Reshaping a nanobody against a SnoaL-like domain

A proline in an exposed loop is the landmark of this site on a bacterial SnoaL-like domain-containing protein, and several side chains of a 125-residue nanobody gather around it. Nothing here is measured at the bench: the structures and the effect of every substitution are computed predictions.

The target sequence: MIIDEVADRFFAAIESGDTDALLALYAPDAVIWHNEDGTEQTVEQNLRVLRWLTRTVADLEYRDVRRIVHDGGFVQQHLLTGTLPDGEDLAIPAGLFVDVADDHIVRINEYVDSAHLRPLLTTRRTNR

The starting nanobody: EVQLVESGGGLVQPGGSLRLSCAASGFTVRSSALSWVRQAPGKGLEWVATIMPIEGDTYYVDSVKGRFTISRDNAKKSLYLQMNSLRAEDTAVYYCARYTRKKDPNGGSLRHEHRGQGTLVTVSS

Structure prediction before any mutation:
């Protein structure tokens, strides 16, 4: 599998909520880091977040994708869109630095503006 | 063609209960996010509740939590809102709604809202 195909499969699995495909694409000891909270997630922790995201946002879609593949992985900009349960639009611009080894994702560094996350965080509170 | 038809509205006393129904056609109910929204006299639309596709997670506006229950019956292609402990402030026209996103010819994304005609709920002594 080439690195561009790994990336395509990864984001398509998120759009479709295919947790088994996501698990297969991660290396077992992969680390997922977000600038928002500065924490490093394990694969298990990240999959719980992605499962919550895919259950919570209708019509989740990666748009405006700009990707640069390099020897060790890829860098990508995109706009993540969808519809929140209250009918409001989700629109999150993001930048990702992704390390790939042996056709598996070994690290993700994701950068977002916290203001764009606020509607999603508010939705988490209303699902109680 | 997507169609949503609400029913079950009426006059009810404070503290009473009412069950609204929404008959849906033109789409797969189980795989859609479906909502109830309401419009009180002279007010804008207020989101009330949503049931998410497949696993059916539910979300409610704070003012109805613990009193209202959204549910669906995939076989009957129906959405329901069970309203208990009704208050005067719940008086409104209630609509079921489905939101989709469609690409426009220029590559953008437009949110489409489908709503039925509504059903009136009046909570009054």
């Amino acid at each position: 599998m080439i690195i561009d195909e790994v990336a395509d499969r990864f984001f398509a699995a998120i759009e479709s909520g295919d947790t088994d495909a996501l698990l297969a694409l991660y290396a077992p000891d992969a680390v997922i880091w977000h600038n928002e909270d500065g924490t490093e997630q394990t694969v298990e922790q990240n999959l719980r977040v992605l499962r919550w995201l895919t259950r919570t946002v209708a019509d989740l879609e990666y748009r405006d994708v700009r990707r640069i593949v390099h020897d060790g992985g890829f860098v990508q900009q995109h706009l993540l869109t969808g519809t929140l349960p209250d009918g409001e639009d989700l629109a999150i611009p993001a930048g990702l630095f992704v390390d790939v080894a042996d056709d598996h994702i070994v690290r993700i560094n994701e950068y977002v503006d916290s203001a764009h996350l606020r509607p999603l965080l508010t939705t988490r509170r209303t699902n109680r | 063609e997507v169609q949503l038809v609400e029913s079950g509205g009426g006059l009810v006393q404070p503290g009473g209960s009412l069950r609204l129904s929404c008959a849906a056609s033109g789409f797969t109910v189980r795989s859609s996010a479906l909502s109830w929204v309401r419009q009180a006299p002279g007010k804008g639309l207020e989101w009330v509740a949503t049931i998410m596709p497949i696993e059916g997670d539910t979300y409610y506006v704070d003012s109805v939590k613990g009193r209202f229950t959204i549910s669906r019956d995939n076989a009957k292609k129906s959405l329901y809102l069970q309203m208990n402990s009704l208050r005067a402030e719940d008086t409104a026209v209630y609509y079921c709604a489905r939101y989709t996103r469609k690409k426009d010819p220029n590559g953008g994304s437009l949110r489409h809202e489908h709503r039925g005609q509504g059903t009136l709920v009046t909570v009054s002594s």

Numbering runs sequentially along each chain, with no antibody scheme. The proline is target Pro85. The binder's Trp47, Thr50, Met52 and Tyr59 lie against it, and the first two also hydrogen-bond to its backbone. To one side, the binder's acidic CDR2 residues meet target Arg51 and Arg55. To the other, CDR3 reaches target Gly87 and Asp89. Each trial is made on the current lead, initially this starting design.

The first trial changes binder arginine 101 to tyrosine in CDR3, and the prediction suggests poorer binding. Arg101 rests against target Asp59 and Gly82 and forms a salt bridge with Asp89, though it sits close to the like charge of target Arg63. The variant cannot be placed with confidence, so I can only infer that the salt bridge is worth more than relief from that repulsion.

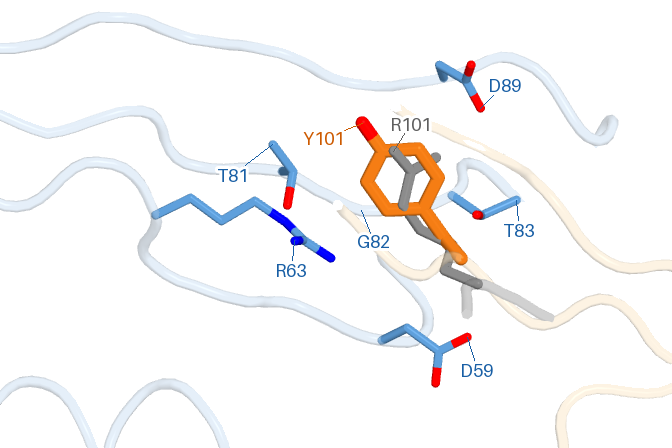
Arginine 101 to tyrosine, with the old side chain gray, the new one orange, and target residues including Asp59, Arg63 and Asp89 blue. Dashes in these pictures mark polar contacts in a single prediction; a bond that most other predictions lack is treated as absent in the text.

Changing binder tyrosine 59 to glutamate in CDR2 likely disfavors complex formation. The tyrosine lies against target Pro85, Thr123 and Asn127 and hydrogen-bonds to Thr56 and Asn127. No reliable pose emerges for the variant, but a carboxylate seems a poor substitute for a ring covering a proline.

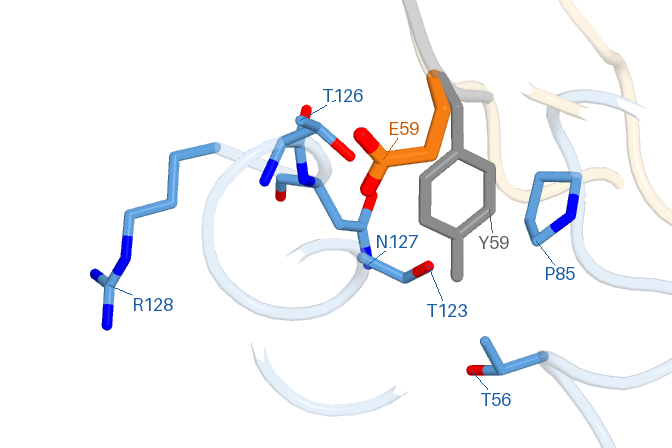
Tyrosine 59 to glutamate, overlaid on the earlier pose, with target Thr56, Pro85 and Asn127.

As for glutamate 55 to tryptophan, tyrosine 59 to threonine and arginine 111 to histidine together, the nanobody is predicted to end up binding worse. In the lead, binder Glu55 pairs with target Arg51 and Arg55, and binder Arg111 hydrogen-bonds to the backbone of target Gly87. Both change along with the ring at 59, and the resulting arrangement is uncertain, so no single substitution takes the blame.

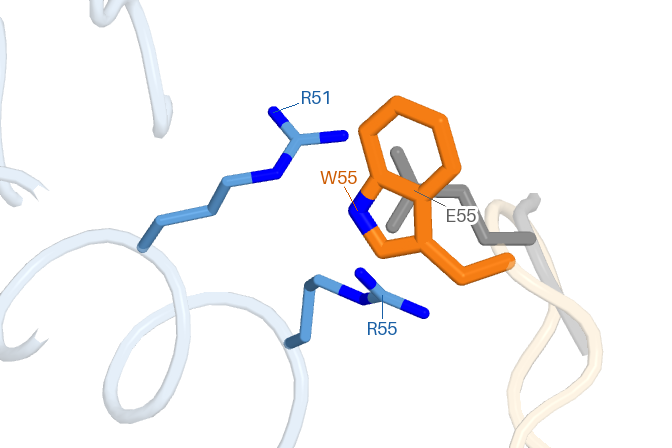
Glutamate 55 to tryptophan, overlaid on the earlier pose, with target Arg51 and Arg55.

Versus the current lead, the tyrosine 59 to glutamine variant is probably the weaker binder. Its contacts cannot be trusted, but the comparison with glutamate is useful. Glutamine is neutral and can hydrogen-bond, so charge alone cannot explain both losses. The missing ring against target Pro85 is a plausible common cause.

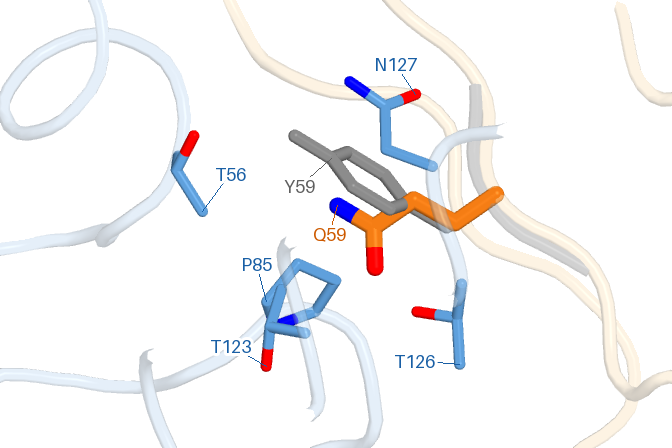
Tyrosine 59 to glutamine, overlaid on the earlier pose, with target Thr56, Pro85 and Thr123.

Judged against the current lead, combining binder threonine 50 to phenylalanine, methionine 52 to histidine and glycine 108 to aspartate confers diminished predicted binding. In CDR2, Thr50 holds the backbone of target Pro85, and Met52 leans on target Thr56 and Pro85. Gly108 in CDR3 only grazes target Arg63. The variant has no dependable pose. Crowding the proline and losing a hydrogen bond could both hurt, but the three effects cannot be separated.

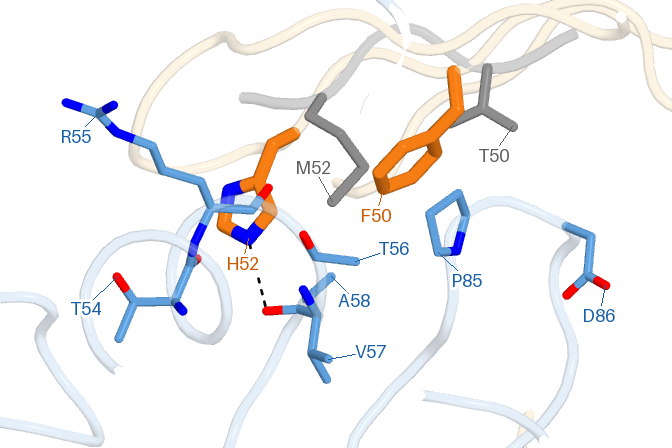
Methionine 52 to histidine and threonine 50 to phenylalanine, with target Thr56, Ala58 and Pro85.

Modelling binder arginine 111 to glutamate in CDR3 suggests poorer binding. Arginine can donate a hydrogen bond to the backbone of target Gly87, which a carboxylate cannot. The new geometry is unresolved, though negative charge near target Glu88 and Asp89 would presumably be unwelcome.

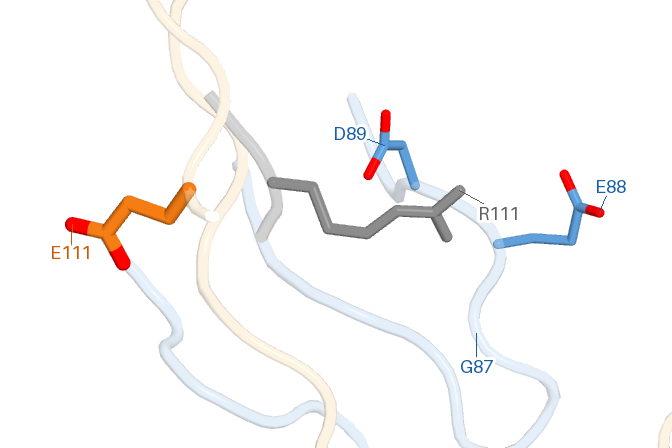
Arginine 111 to glutamate, overlaid on the earlier pose, with target Gly87, Glu88 and Asp89.

Changing binder arginine 111 to serine likely favors complex formation, by a large margin. Serine keeps the bond to target Gly87, adds hydrogen bonds to target Thr83 and Asp89, and engages Asp89 through its own backbone too. Its neighbours also adjust: binder Tyr99 and Arg101 reach target Thr83, the backbone of binder Gly107 bonds to target Arg63, and Arg101 is no longer close to that positive charge. Binder Tyr59 loses its bond to target Asn127, and binder Lys65 its contact with target Thr126. My reading is that a small polar residue lets CDR3 settle more snugly. This variant becomes the current lead.

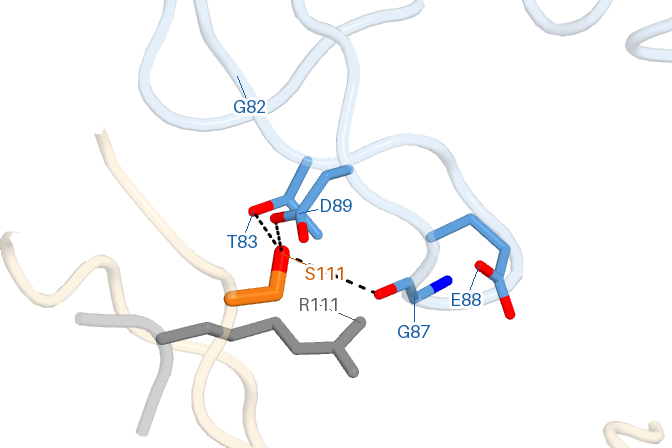
Arginine 111 to serine, with target Thr83, Gly87 and Asp89.

With threonine 50 to methionine, tyrosine 59 to isoleucine and leucine 110 to methionine, the nanobody is expected to bind far worse. In this lead, binder Thr50 bonds to the backbone of target Pro85, while binder Tyr59 bonds to target Thr56 and covers Pro85 and Thr123 through Arg125. Leu110 in CDR3 hardly reaches target Asp89. I suspect the two changes beside the proline, but the variant cannot be positioned reliably and neither is isolated.

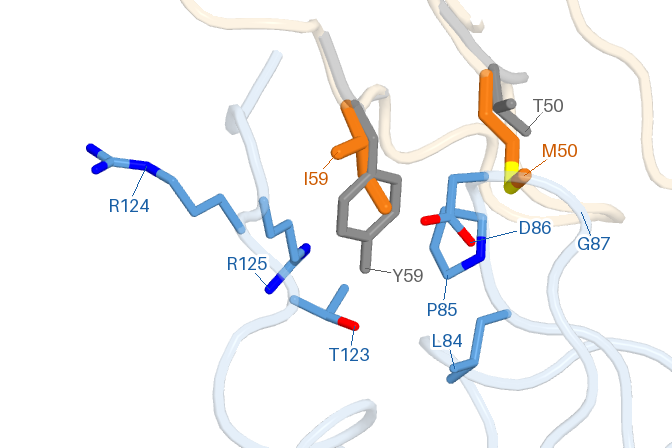
Tyrosine 59 to isoleucine and threonine 50 to methionine, overlaid on the earlier pose, with target Pro85, Thr123 and Arg125.

A variant combining glutamate 55 to arginine, tyrosine 59 to serine and tyrosine 99 to phenylalanine is probably a much weaker binder than the current lead. It reverses the charge facing target Arg51 and Arg55, removes a ring from target Pro85, and strips the hydroxyl from the CDR3 residue lying on target Thr83 and Gly87. The first two look costly, though without a credible pose or separate variants that remains conjecture.

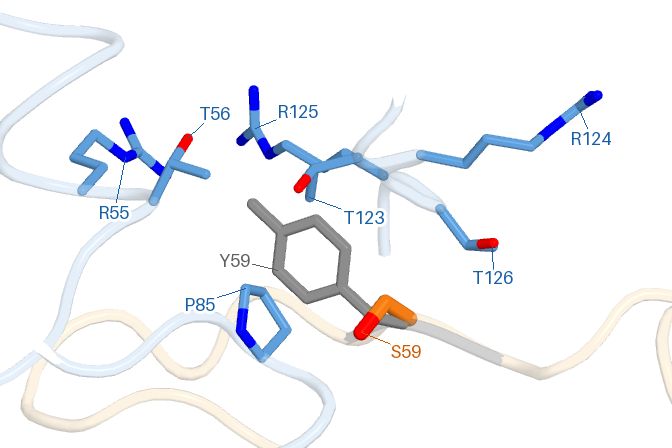
Tyrosine 59 to serine, overlaid on the earlier pose, with target Thr56, Pro85 and Thr123.

Against the current lead, binder arginine 101 to histidine confers greatly diminished predicted binding. Arg101 now hydrogen-bonds to target Thr83 and the Gly82 backbone, besides touching Asp59 and pairing with Asp89. The variant's placement is uncertain, but histidine, like tyrosine earlier, probably cannot reproduce that mix of reach, positive charge and hydrogen-bond donors.

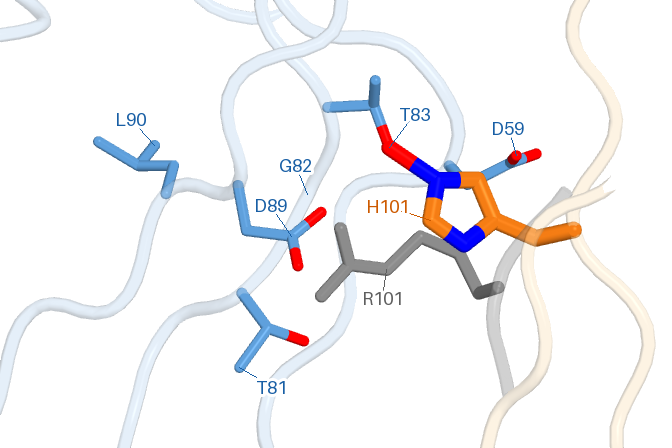
Arginine 101 to histidine, with target Asp59, Gly82, Thr83 and Asp89.

The prediction for binder alanine 33 to methionine in CDR1 suggests much better binding. Alanine only brushes target Ala58, whereas methionine lies against Ala58, Thr83 and Pro85. Binder Tyr99 gives up its contact with target Thr83. The flexible, nonpolar side chain appears to fill unused space beside the proline, and Met33 joins Ser111 in the current lead.

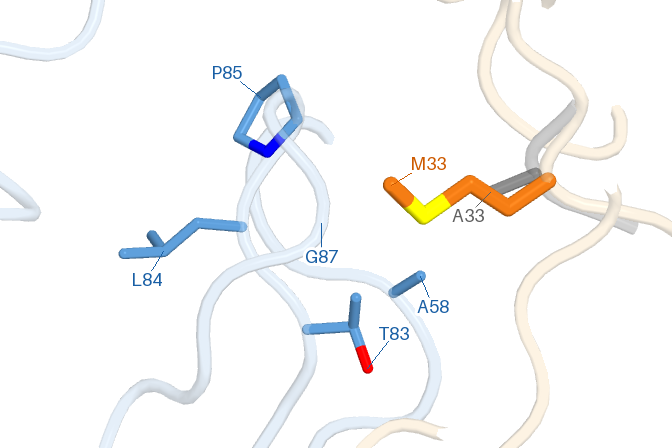
Alanine 33 to methionine, with target Ala58, Thr83 and Pro85.

Taking binder methionine 33 to aspartate likely disfavors complex formation strongly. There is no trustworthy structure to inspect, but aspartate is probably too short to span target Ala58, Thr83 and Pro85, and its charge would be expensive to bury. Together with alanine, it points to a need for nonpolar bulk here.

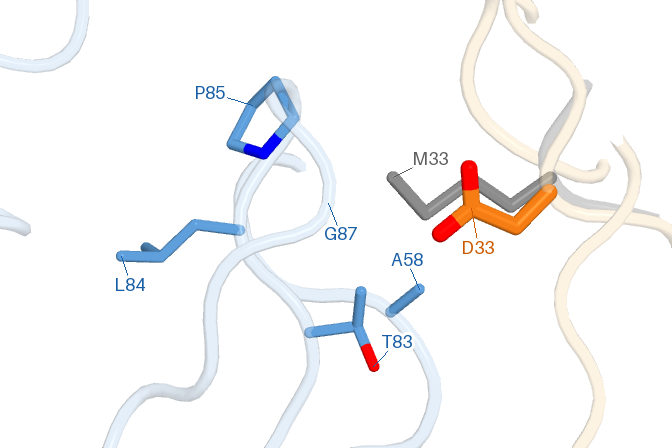
Methionine 33 to aspartate, overlaid on the earlier pose, with target Ala58, Thr83 and Pro85.

As for serine 35 to methionine in CDR1, the nanobody ends up binding far worse in the prediction. Serine just skims target Pro85. Methionine makes only glancing contact with Pro85, Asp86 and Gly87, while binder Ser111 loses its backbone bond to target Asp89. The added bulk may disturb how CDR3 sits, but these modest changes do not fully explain so large a loss.

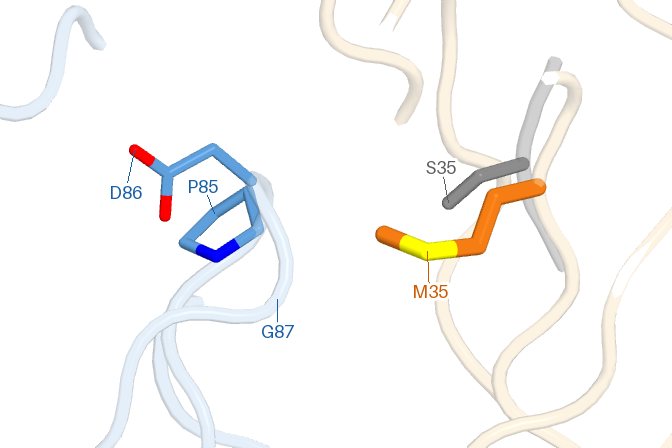
Serine 35 to methionine, with target Pro85, Asp86 and Gly87.

Versus the current lead, the variant with aspartate 57 to glutamine in CDR2 is probably the weaker binder. Aspartate forms salt bridges with target Arg55 and Arg125, whereas glutamine merely rests against Arg55. Binder Glu55 also stops lying against that arginine. A new backbone bond from binder Gly108 to target Arg63 apparently does not repay the lost charge pairing.

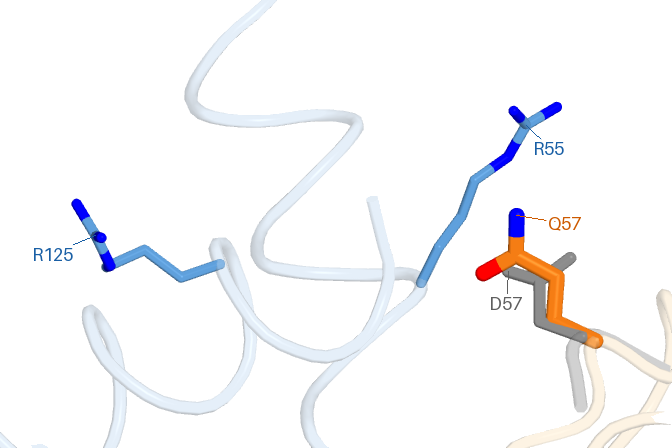
Aspartate 57 to glutamine, with target Arg55 and Arg125.

Judged against the current lead, binder serine 35 to aspartate confers sharply diminished modelled binding. Serine's faint contact with target Pro85 gives little to lose, and the variant has no well-defined pose. Repulsion from target Asp86 may contribute, but since neutral methionine also fares badly, limited room is the simpler shared explanation.

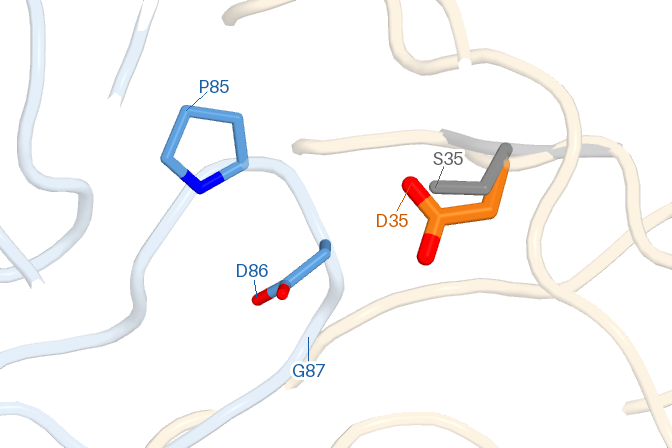
Serine 35 to aspartate, overlaid on the earlier pose, with target Pro85, Asp86 and Gly87.

Modelling binder tyrosine 59 to phenylalanine, proline 105 to lysine and leucine 110 to serine together suggests better binding. By now Tyr59 makes no hydrogen bond to the target, simply lying against Pro85, Thr123, Arg124 and Arg125. Phenylalanine keeps the first two and exchanges the arginines for target Thr56 and Asn127, while binder Asp57 gains packing against target Arg55. In CDR3, position 105 has no persistent target contact before or after, and position 110 still only grazes target Asp89. The hydroxyl at 59 looks dispensable, but the gain belongs to the set, and all three enter the current lead.

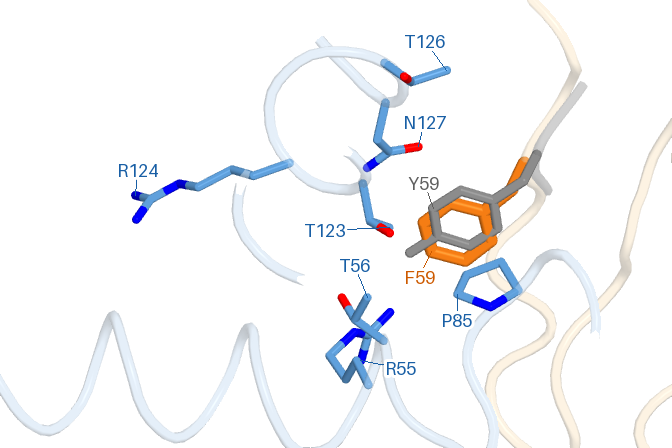
Tyrosine 59 to phenylalanine, with target Thr56, Pro85, Thr123 and Asn127.

Changing binder serine 31 to aspartate in CDR1 likely leaves complex formation about unaffected. Neither side chain has a lasting contact with the target. A salt bridge appears between binder Lys103 and target Glu61 without evident benefit, and the lead keeps Ser31.

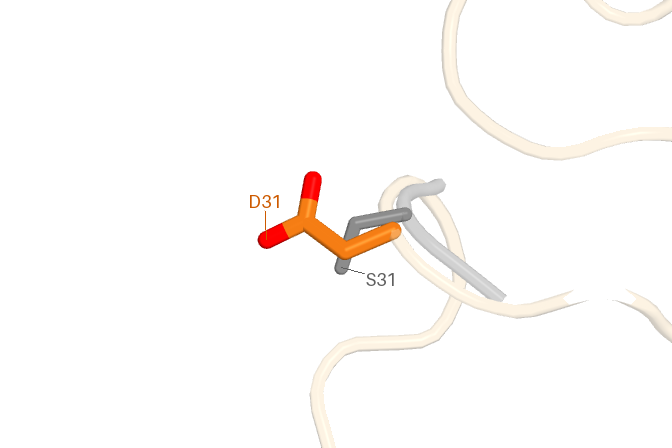
Serine 31 to aspartate, with no target residue close enough to be drawn.

The best design overall therefore carries alanine 33 to methionine, tyrosine 59 to phenylalanine, proline 105 to lysine, leucine 110 to serine and arginine 111 to serine. It is predicted to bind far better than the start, with a confidently modelled interface.

Its sequence: EVQLVESGGGLVQPGGSLRLSCAASGFTVRSSMLSWVRQAPGKGLEWVATIMPIEGDTFYVDSVKGRFTISRDNAKKSLYLQMNSLRAEDTAVYYCARYTRKKDKNGGSSSHEHRGQGTLVTVSS

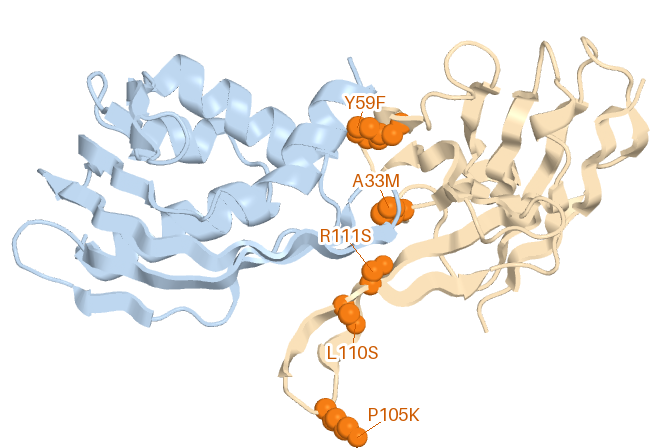
The whole final complex, with the target pale blue, the binder pale orange and the side chains that differ from the start as orange spheres.

For this target, the predictions favor a close, largely nonpolar enclosure of Pro85. The binder supplies a long hydrophobic side chain at 33 and an aromatic ring at 59, while Trp47 and Thr50 hydrogen-bond to the proline's backbone and Met52 covers target Val57 and Ala58. On the flanks they favor complementary charge, with acids at binder 55 and 57 facing target Arg55, and arginine at binder 101 facing target Asp89. At binder 111 they favor a small polar residue, serine, bonding to target Gly87 and Asp89. They argue against acids at binder 33, 35, 59 or 111, extra bulk at 35, giving up the ring at 59, and removing the charge at 57 or 101.